The binder covered a largely hydrophobic surface of a bacterial mRNA interferase, where strands and a helix were bordered by loops carrying polar and charged side chains.

Target sequence: MNVGDIYWVNLAPTLGDEIKKTRPVVILNGGHSKHLKLAIVVPVTTWNPNWEGNPFFVCLEPSVSNALQKKSAIDCYQLRSLSHQRFLEKLGQINSAELDAVKKAVALILDIDPEHCT

Starting minibinder, 74 residues: GGEEEEEEFKEPEFAEDFELFLEDIDEIYGELSDDVRRKYRRLKRLYEKNKNNPRIARRIQAKIVAIMLMVFSQ

The two are predicted to dock like this:
């Protein structure tokens, strides 16, 4: 797994209930510690026009490289760790501009004060 | 059926995955900078206080993951 790769993952609560609950994710951590069985990812979802101009939703147009079937978005709000056991197969990869946009969104997440959410 | 149910996603039953992530951070805690250690300790305590509120807990989780992503990118 490399940074910027898109993988199909099983998001079912119970591993083994696979195809209905699969979603694409983008890999953000290409390195890993020897005891870590987790990847850092952001999920891909269907594009919503209301997200136009919102830096936390990075637009993905279908291309040969990403193999997506429809206009999509990387939902950077859903940045998370995910078990390697949930990973199914590589779908493709995002380009460098898209990856740079995700990195900028992650930096903004670091600046958001969680105390204002209470 | 051909339609999907969204309730599986909103049940972010990846708490085990996240708790394992916290343990891995604790494993390298002494190698982190003072600034990163302070931020991590504060966010970890806020997570424990708020883990029963999924909206707030998810934002705290994202911050912890983002900090560690920046550490791993060095």

All structures and outcomes, whether a substitution helped, hurt or left binding unchanged, were predicted computationally rather than measured. Target residues are labeled as such below, and all others belong to the binder.

At the start, the binder's helix 4 laid V65, A66, I67, L69 and M70 across a patch that included target L28, I40, L79, V106 and L110. Helix 2 set F21 against target L36, L38, I40 and S81. Each design was made from, and compared with, the best one so far, called the reference.

F14D+A66F ranked far worse than the starting design. F14, in a loop, had rested on target L11, R80, L82 and R86, whereas aspartate reached only target S83. On helix 4, F66 extended beyond alanine's partner, target L110, to target L28, I40 and V106, and the binder sat differently. Either the lost ring or the added bulk could have been responsible.

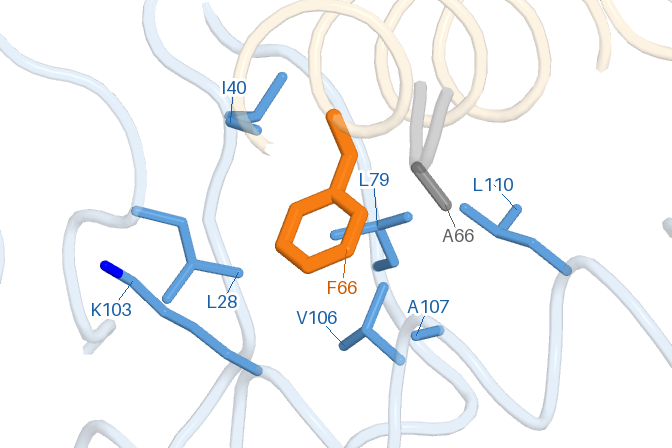
A66F, with the old side chain in gray, the new one in orange and target residues including L28, I40, V106 and L110 in blue. In every panel, a dashed line is a polar contact in that particular model; the description keeps to bonds found in a majority of the models.

E4Q+D17Y was strongly disfavored by the calculation. E4, in a loop, had only grazed target R23, but D17 on helix 2 had formed a salt bridge with target R86 and a hydrogen bond to the backbone of target S83. The variant could not be placed reliably. Tyrosine cannot supply that charge pairing, making D17Y the likelier cause.

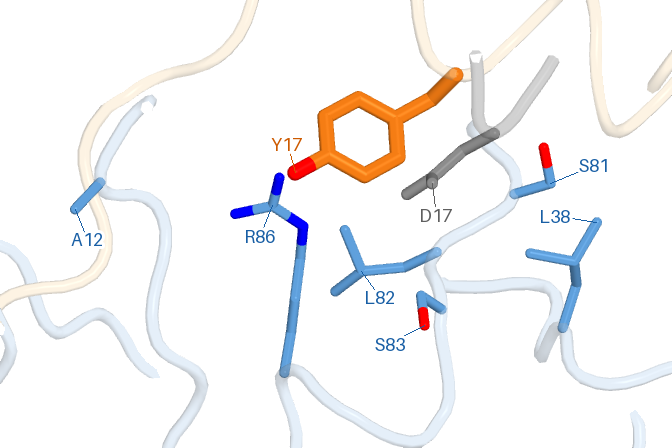
D17Y near target L38, S83 and R86, with the variant laid onto the earlier pose.

E8W+K63V ranked better and became the reference. K63 on helix 4 had hydrogen-bonded to the backbone of target I109, L110 and I112, while valine simply lay against target I112. On helix 1, E8 had brushed target K21, and W8 found no lasting partner. Elsewhere, E16 gained contact with target L15, and D17 gained packing against target L82 and R86. The contacts at the substituted positions did not explain the improvement.

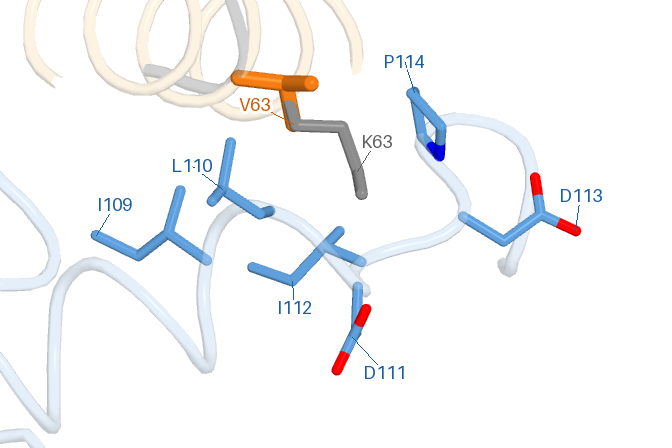
K63V beside the target stretch from I109 to P114.

Predicted binding was much weaker with E31H+Q61A. E31 on helix 2 had hydrogen-bonded to target H35, and Q61 on helix 4 had made marginal contact with target R80. No dependable arrangement of the complex emerged. A carboxylate may have suited the target histidine better than a second histidine did, although the substitutions were not tested separately.

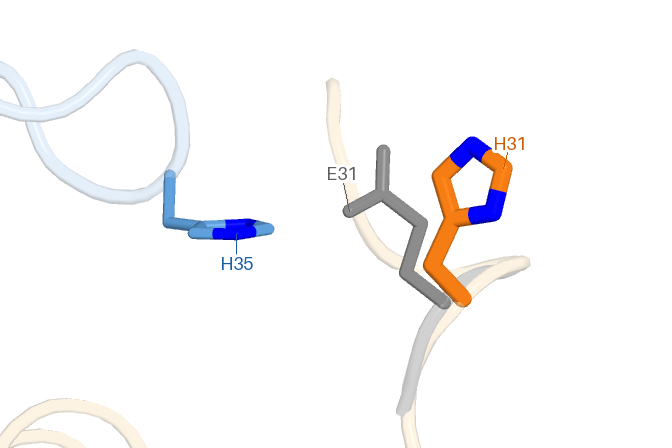
E31H and target H35, with the variant superimposed on the earlier pose.

V63K ranked about level with the reference, which kept its valine. The restored lysine traded packing against target I112 for contact with target I109 and P114 and hydrogen bonds to the backbone of target L110 and I112. I56 and R59 gained contacts nearby, while I67 lost target L110. This design differed from the start only by E8W, so the tryptophan appeared to account for the earlier gain.

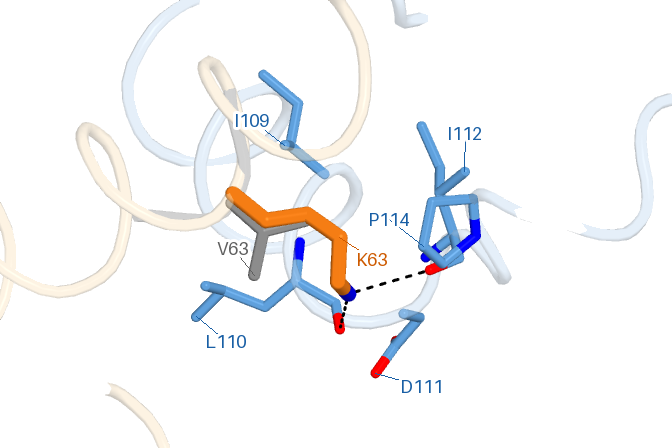
V63K with target I109, L110, I112 and P114.

The calculation heavily disfavored E5I+I60E. Neither side chain at loop position 5 held a steady contact with the target. I60 on helix 4 had leaned on target P114, a contact that glutamate did not keep, and R58 lost its hydrogen bond to the backbone of target Y77. Putting a charge beside the nonpolar proline ring was plausibly the more costly change.

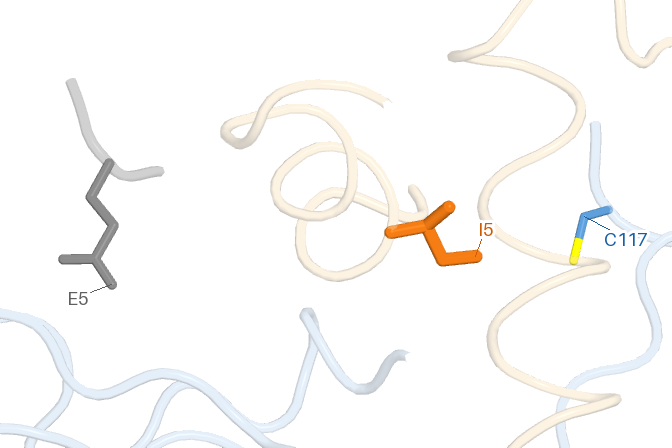
E5I and target C117, with the old binder laid onto the new pose.

E31N+Q61W was predicted to bind far more weakly. The reference's hydrogen bond from E31 to target H35 and light contact from Q61 to target R80 could not be followed in the variant, whose placement was uncertain. Asparagine may have been too short to reach the histidine, or tryptophan too large for its site. Both positions had again changed together.

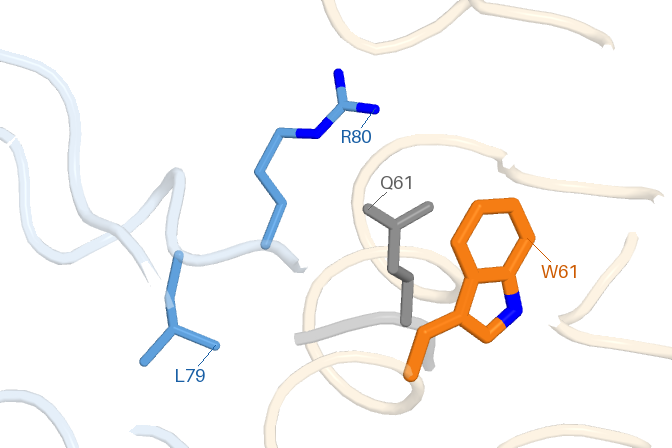
Q61W next to target L79 and R80.

F18Q+L43W ranked far below the reference. Position 18 on helix 2 stayed at the fringe of the interface, near target S81. On helix 3, L43 had scarcely reached target P114, whereas tryptophan lay against target I112, D113 and P114. However, L20 and D24 lost contacts with target L38, and E31 lost its bond to target H35. Packing gained on one side may have come at the expense of helix 2.

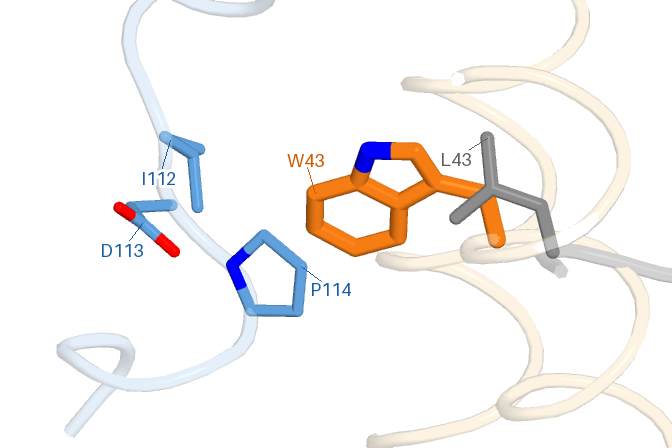
L43W alongside target I112, D113 and P114.

With F21R+E31K, predicted binding fell sharply. Both positions lay on helix 2, where F21 had nestled among target L36, L38, I40 and S81 and E31 had bonded to target H35. The calculation found no convincing fit for the variant. Arginine brought a charge to a mostly nonpolar site and lysine removed a hydrogen-bond acceptor, so either could have done the damage.

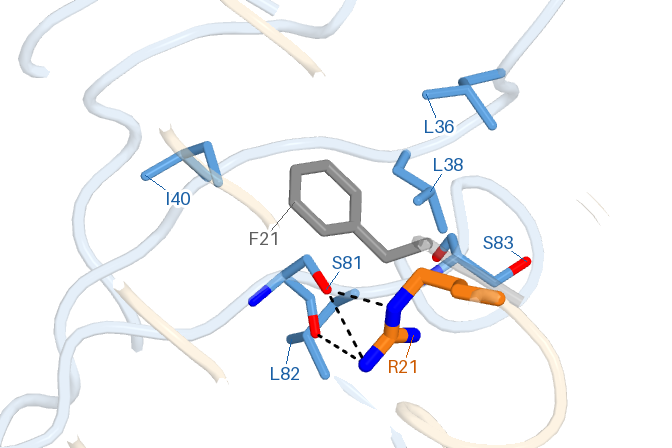
F21R among target L36, L38, I40 and S81.

F72N alone ranked far worse. Near the end of helix 4, the phenylalanine had lain against target H35 and L36, and with asparagine the binder had no well-defined position. A small polar amide probably could not replace the broad contact that an aromatic ring offers to histidine and leucine.

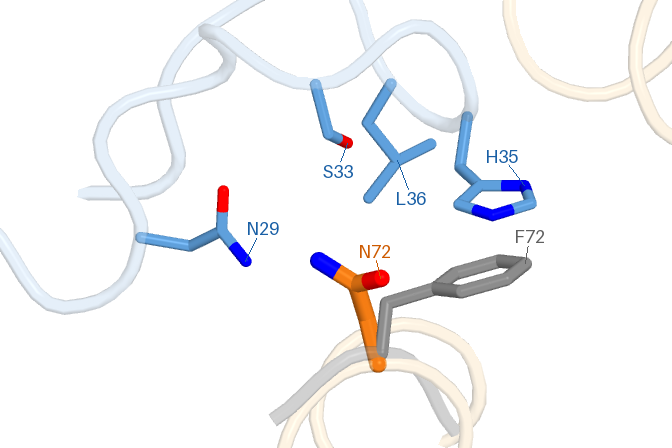
F72N near target N29, H35 and L36, with the variant overlaid on the earlier pose.

I28Y+L69R was disfavored by a wide margin. I28 on helix 2 had touched target H35, and L69 on helix 4 had sat among target L28, I40 and V106. The new complex was too uncertain to interpret. Burying arginine among those aliphatic side chains seemed the larger problem, though the bulkier tyrosine could have contributed.

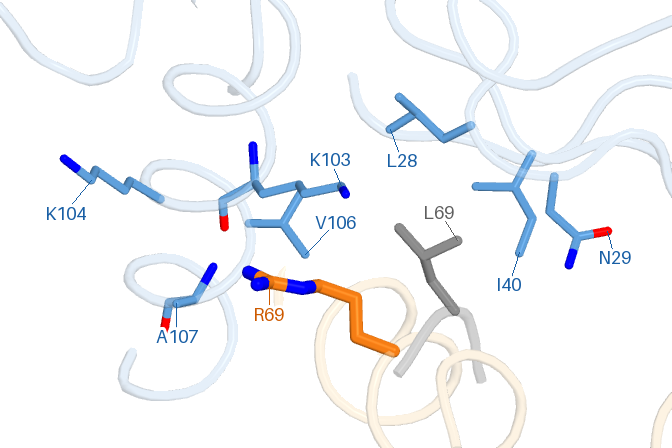
L69R with target L28, N29, I40 and V106, shown with the variant in the earlier pose.

Much weaker binding was predicted for R58N+F72Q. R58 on helix 4 had hydrogen-bonded to the backbone of target Y77 and L79 and lain along target Q78 and R80, despite the latter's like charge. F72 had covered target H35 and L36. No trustworthy placement resulted. The outcome agreed with that of F72N, which left the cost of shortening R58 unknown.

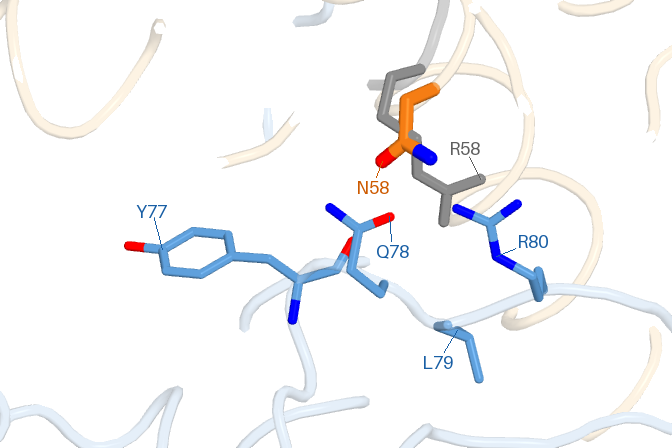
R58N beside target Y77 through R80, with the variant mapped onto the earlier pose.

A66L ranked much worse than the reference. Alanine had fitted against target I109 and L110, and the leucine variant could not be seated with confidence. Since leucine is also nonpolar and favors helices, size was the likely difficulty. Helix 4 seemed to need a close approach here, consistent with the altered pose of the design containing A66F.

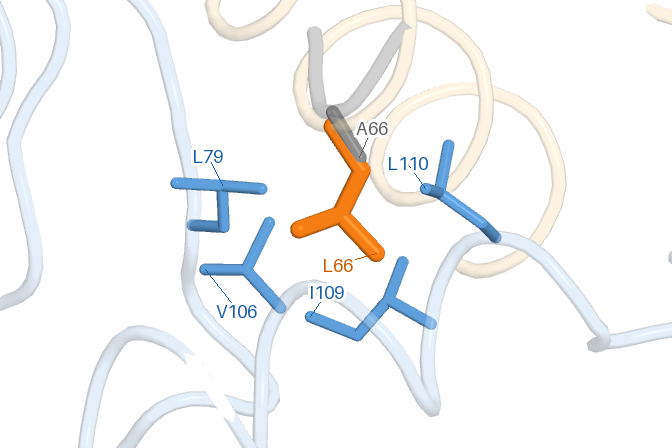
A66L facing target L79, V106, I109 and L110, with the variant laid onto the earlier pose.

The calculation strongly disfavored V65Q+I67W, both on helix 4. Glutamine kept valine's contacts with target L79 and R80 and added a hydrogen bond to target S81, but lost target I40. Tryptophan met only target L110, as isoleucine had. Elsewhere, F21 lost target L38, L69 lost target V106, and E31 lost its bond to target H35. The new hydrogen bond apparently did not offset a looser overall fit.

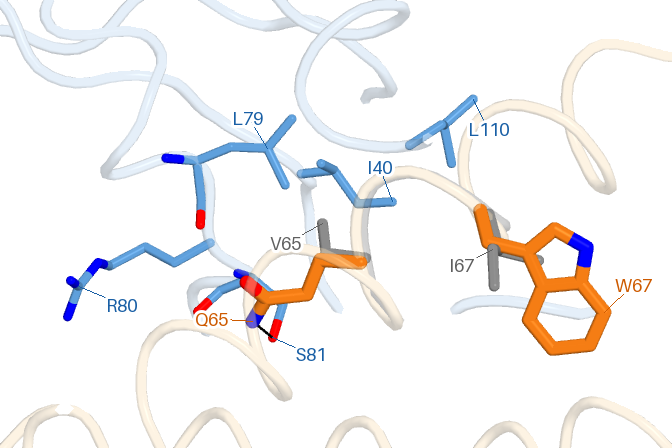
V65Q+I67W with target I40, L79, R80, S81 and L110.

E16I was predicted to bind much more weakly. This helix 2 glutamate had rested against target L15 and hydrogen-bonded to its backbone, while the isoleucine variant gave no reliable complex. Isoleucine's side chain cannot form such a bond, which suggested that a polar contact mattered more here than added hydrophobic surface.

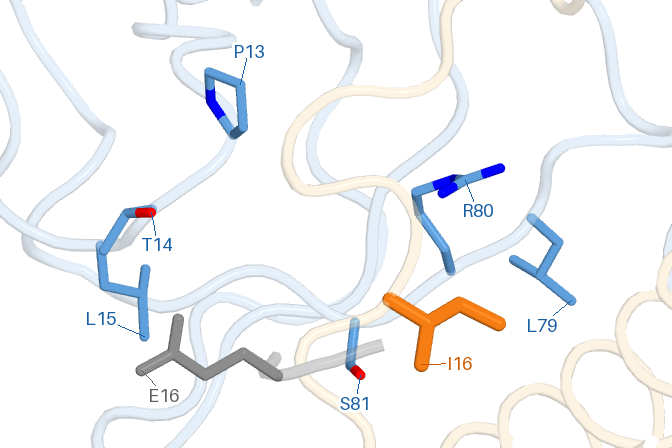
E16I near target P13, T14 and L15, with the variant superimposed on the earlier pose.

D24N was favored by the calculation and joined E8W+K63V in the reference. On helix 2, aspartate had hydrogen-bonded to the backbone of target K37 and L38. Asparagine bonded to the backbone of target H35 and K37 instead, and kept the packing against target L36 and K37. An amide can donate as well as accept hydrogen bonds and is easier to bury than a carboxylate, either of which may have suited this target loop.

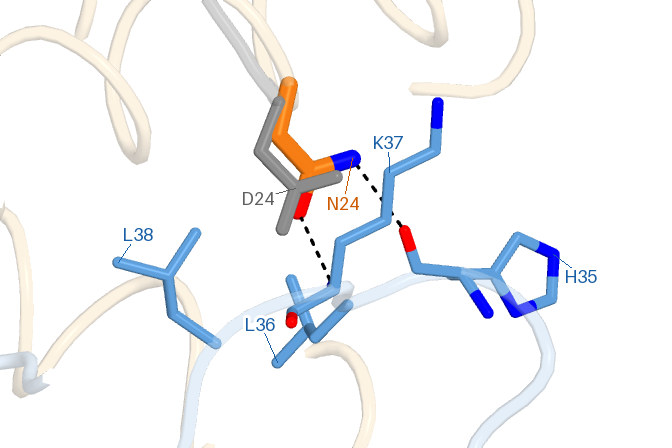
D24N alongside target H35, L36, K37 and L38.

I28E left predicted binding essentially unchanged and was not carried forward. Glutamate preserved isoleucine's contact with target H35 and added a hydrogen bond to it, while E31 gave up its own bond and merely lay against that histidine. Farther off, W8 and E13 gained contacts, and F14 and R58 lost some. The changes seemed to cancel, with target H35 exchanging one glutamate partner for another.

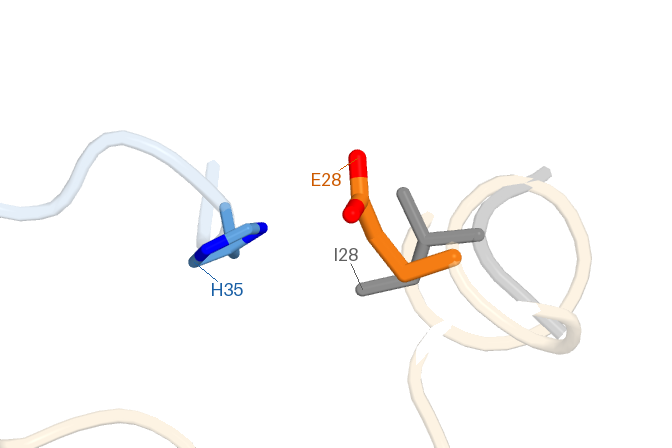
I28E next to target H35.

E27Y+R58Y ranked worse. E27 on helix 2 had formed a salt bridge with target K37, and its replacement had no stable partner. R58 had hydrogen-bonded along the backbone of target Y77, Q78 and L79, whereas Y58 only skimmed target Y77 and R80. F14 also lost target L82, and L69 lost target N29. Removing the like charge beside target R80 apparently did not compensate for the missing polar contacts.

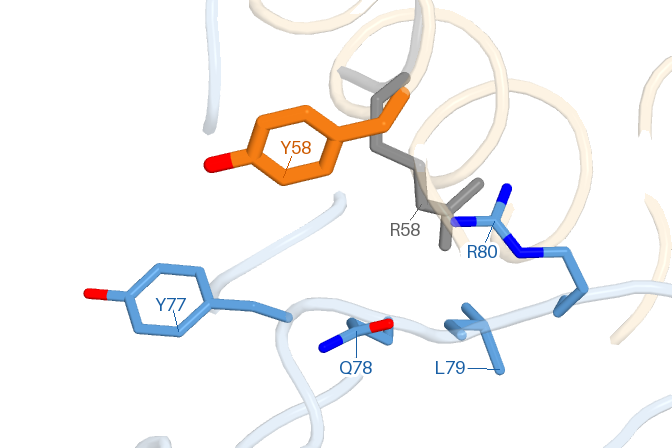
R58Y with target Y77, Q78, L79 and R80.

The best design overall was E8W+D24N+K63V, which ranked far better than the start and had a confidently predicted interface.

Final sequence: GGEEEEEWFKEPEFAEDFELFLENIDEIYGELSDDVRRKYRRLKRLYEKNKNNPRIARRIQAVIVAIMLMVFSQ

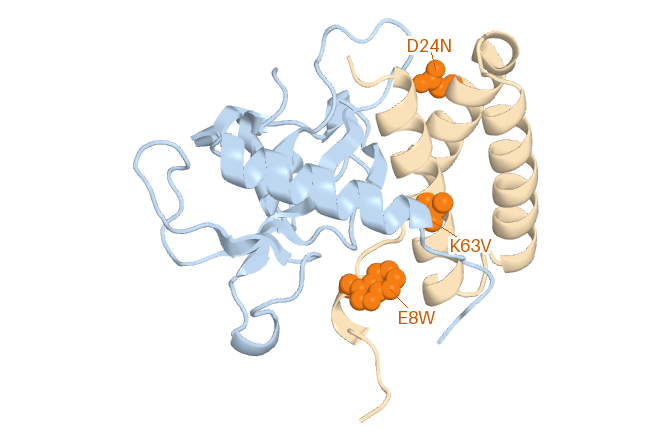
The whole final complex, with the target in pale blue, the binder in pale orange and the side chains that differ from the start as orange spheres.

Against this target, the predictions favored a closely fitted nonpolar core: F21, V65 and L69 around target I40, F14 near target L11 and L82, and A66, I67 and M70 on target L110. Single substitutions most clearly supported a small side chain at position 66 and a large nonpolar one, such as phenylalanine, at position 72 against target H35 and L36. Support for the rest of the core came from contacts or paired substitutions.

At the rim, the predictions favored side chains that hydrogen-bonded to the target backbone, notably E16 and a neutral amide at position 24. Paired substitutions also argued for keeping R58 along target Y77 to L79, and the acidic D17, E27 and E31 opposite target R86, K37 and H35, respectively. Tryptophan was favored at position 8, though its backbone hydrogen bond with target Q78 in the final design did not explain why. Position 63 accepted valine or lysine, and position 28 isoleucine or glutamate. The calculation weighed against putting charged or polar groups into the core, enlarging A66, and replacing the rim's hydrogen-bonding side chains at positions 16, 17 and 58 with hydrophobic or aromatic ones.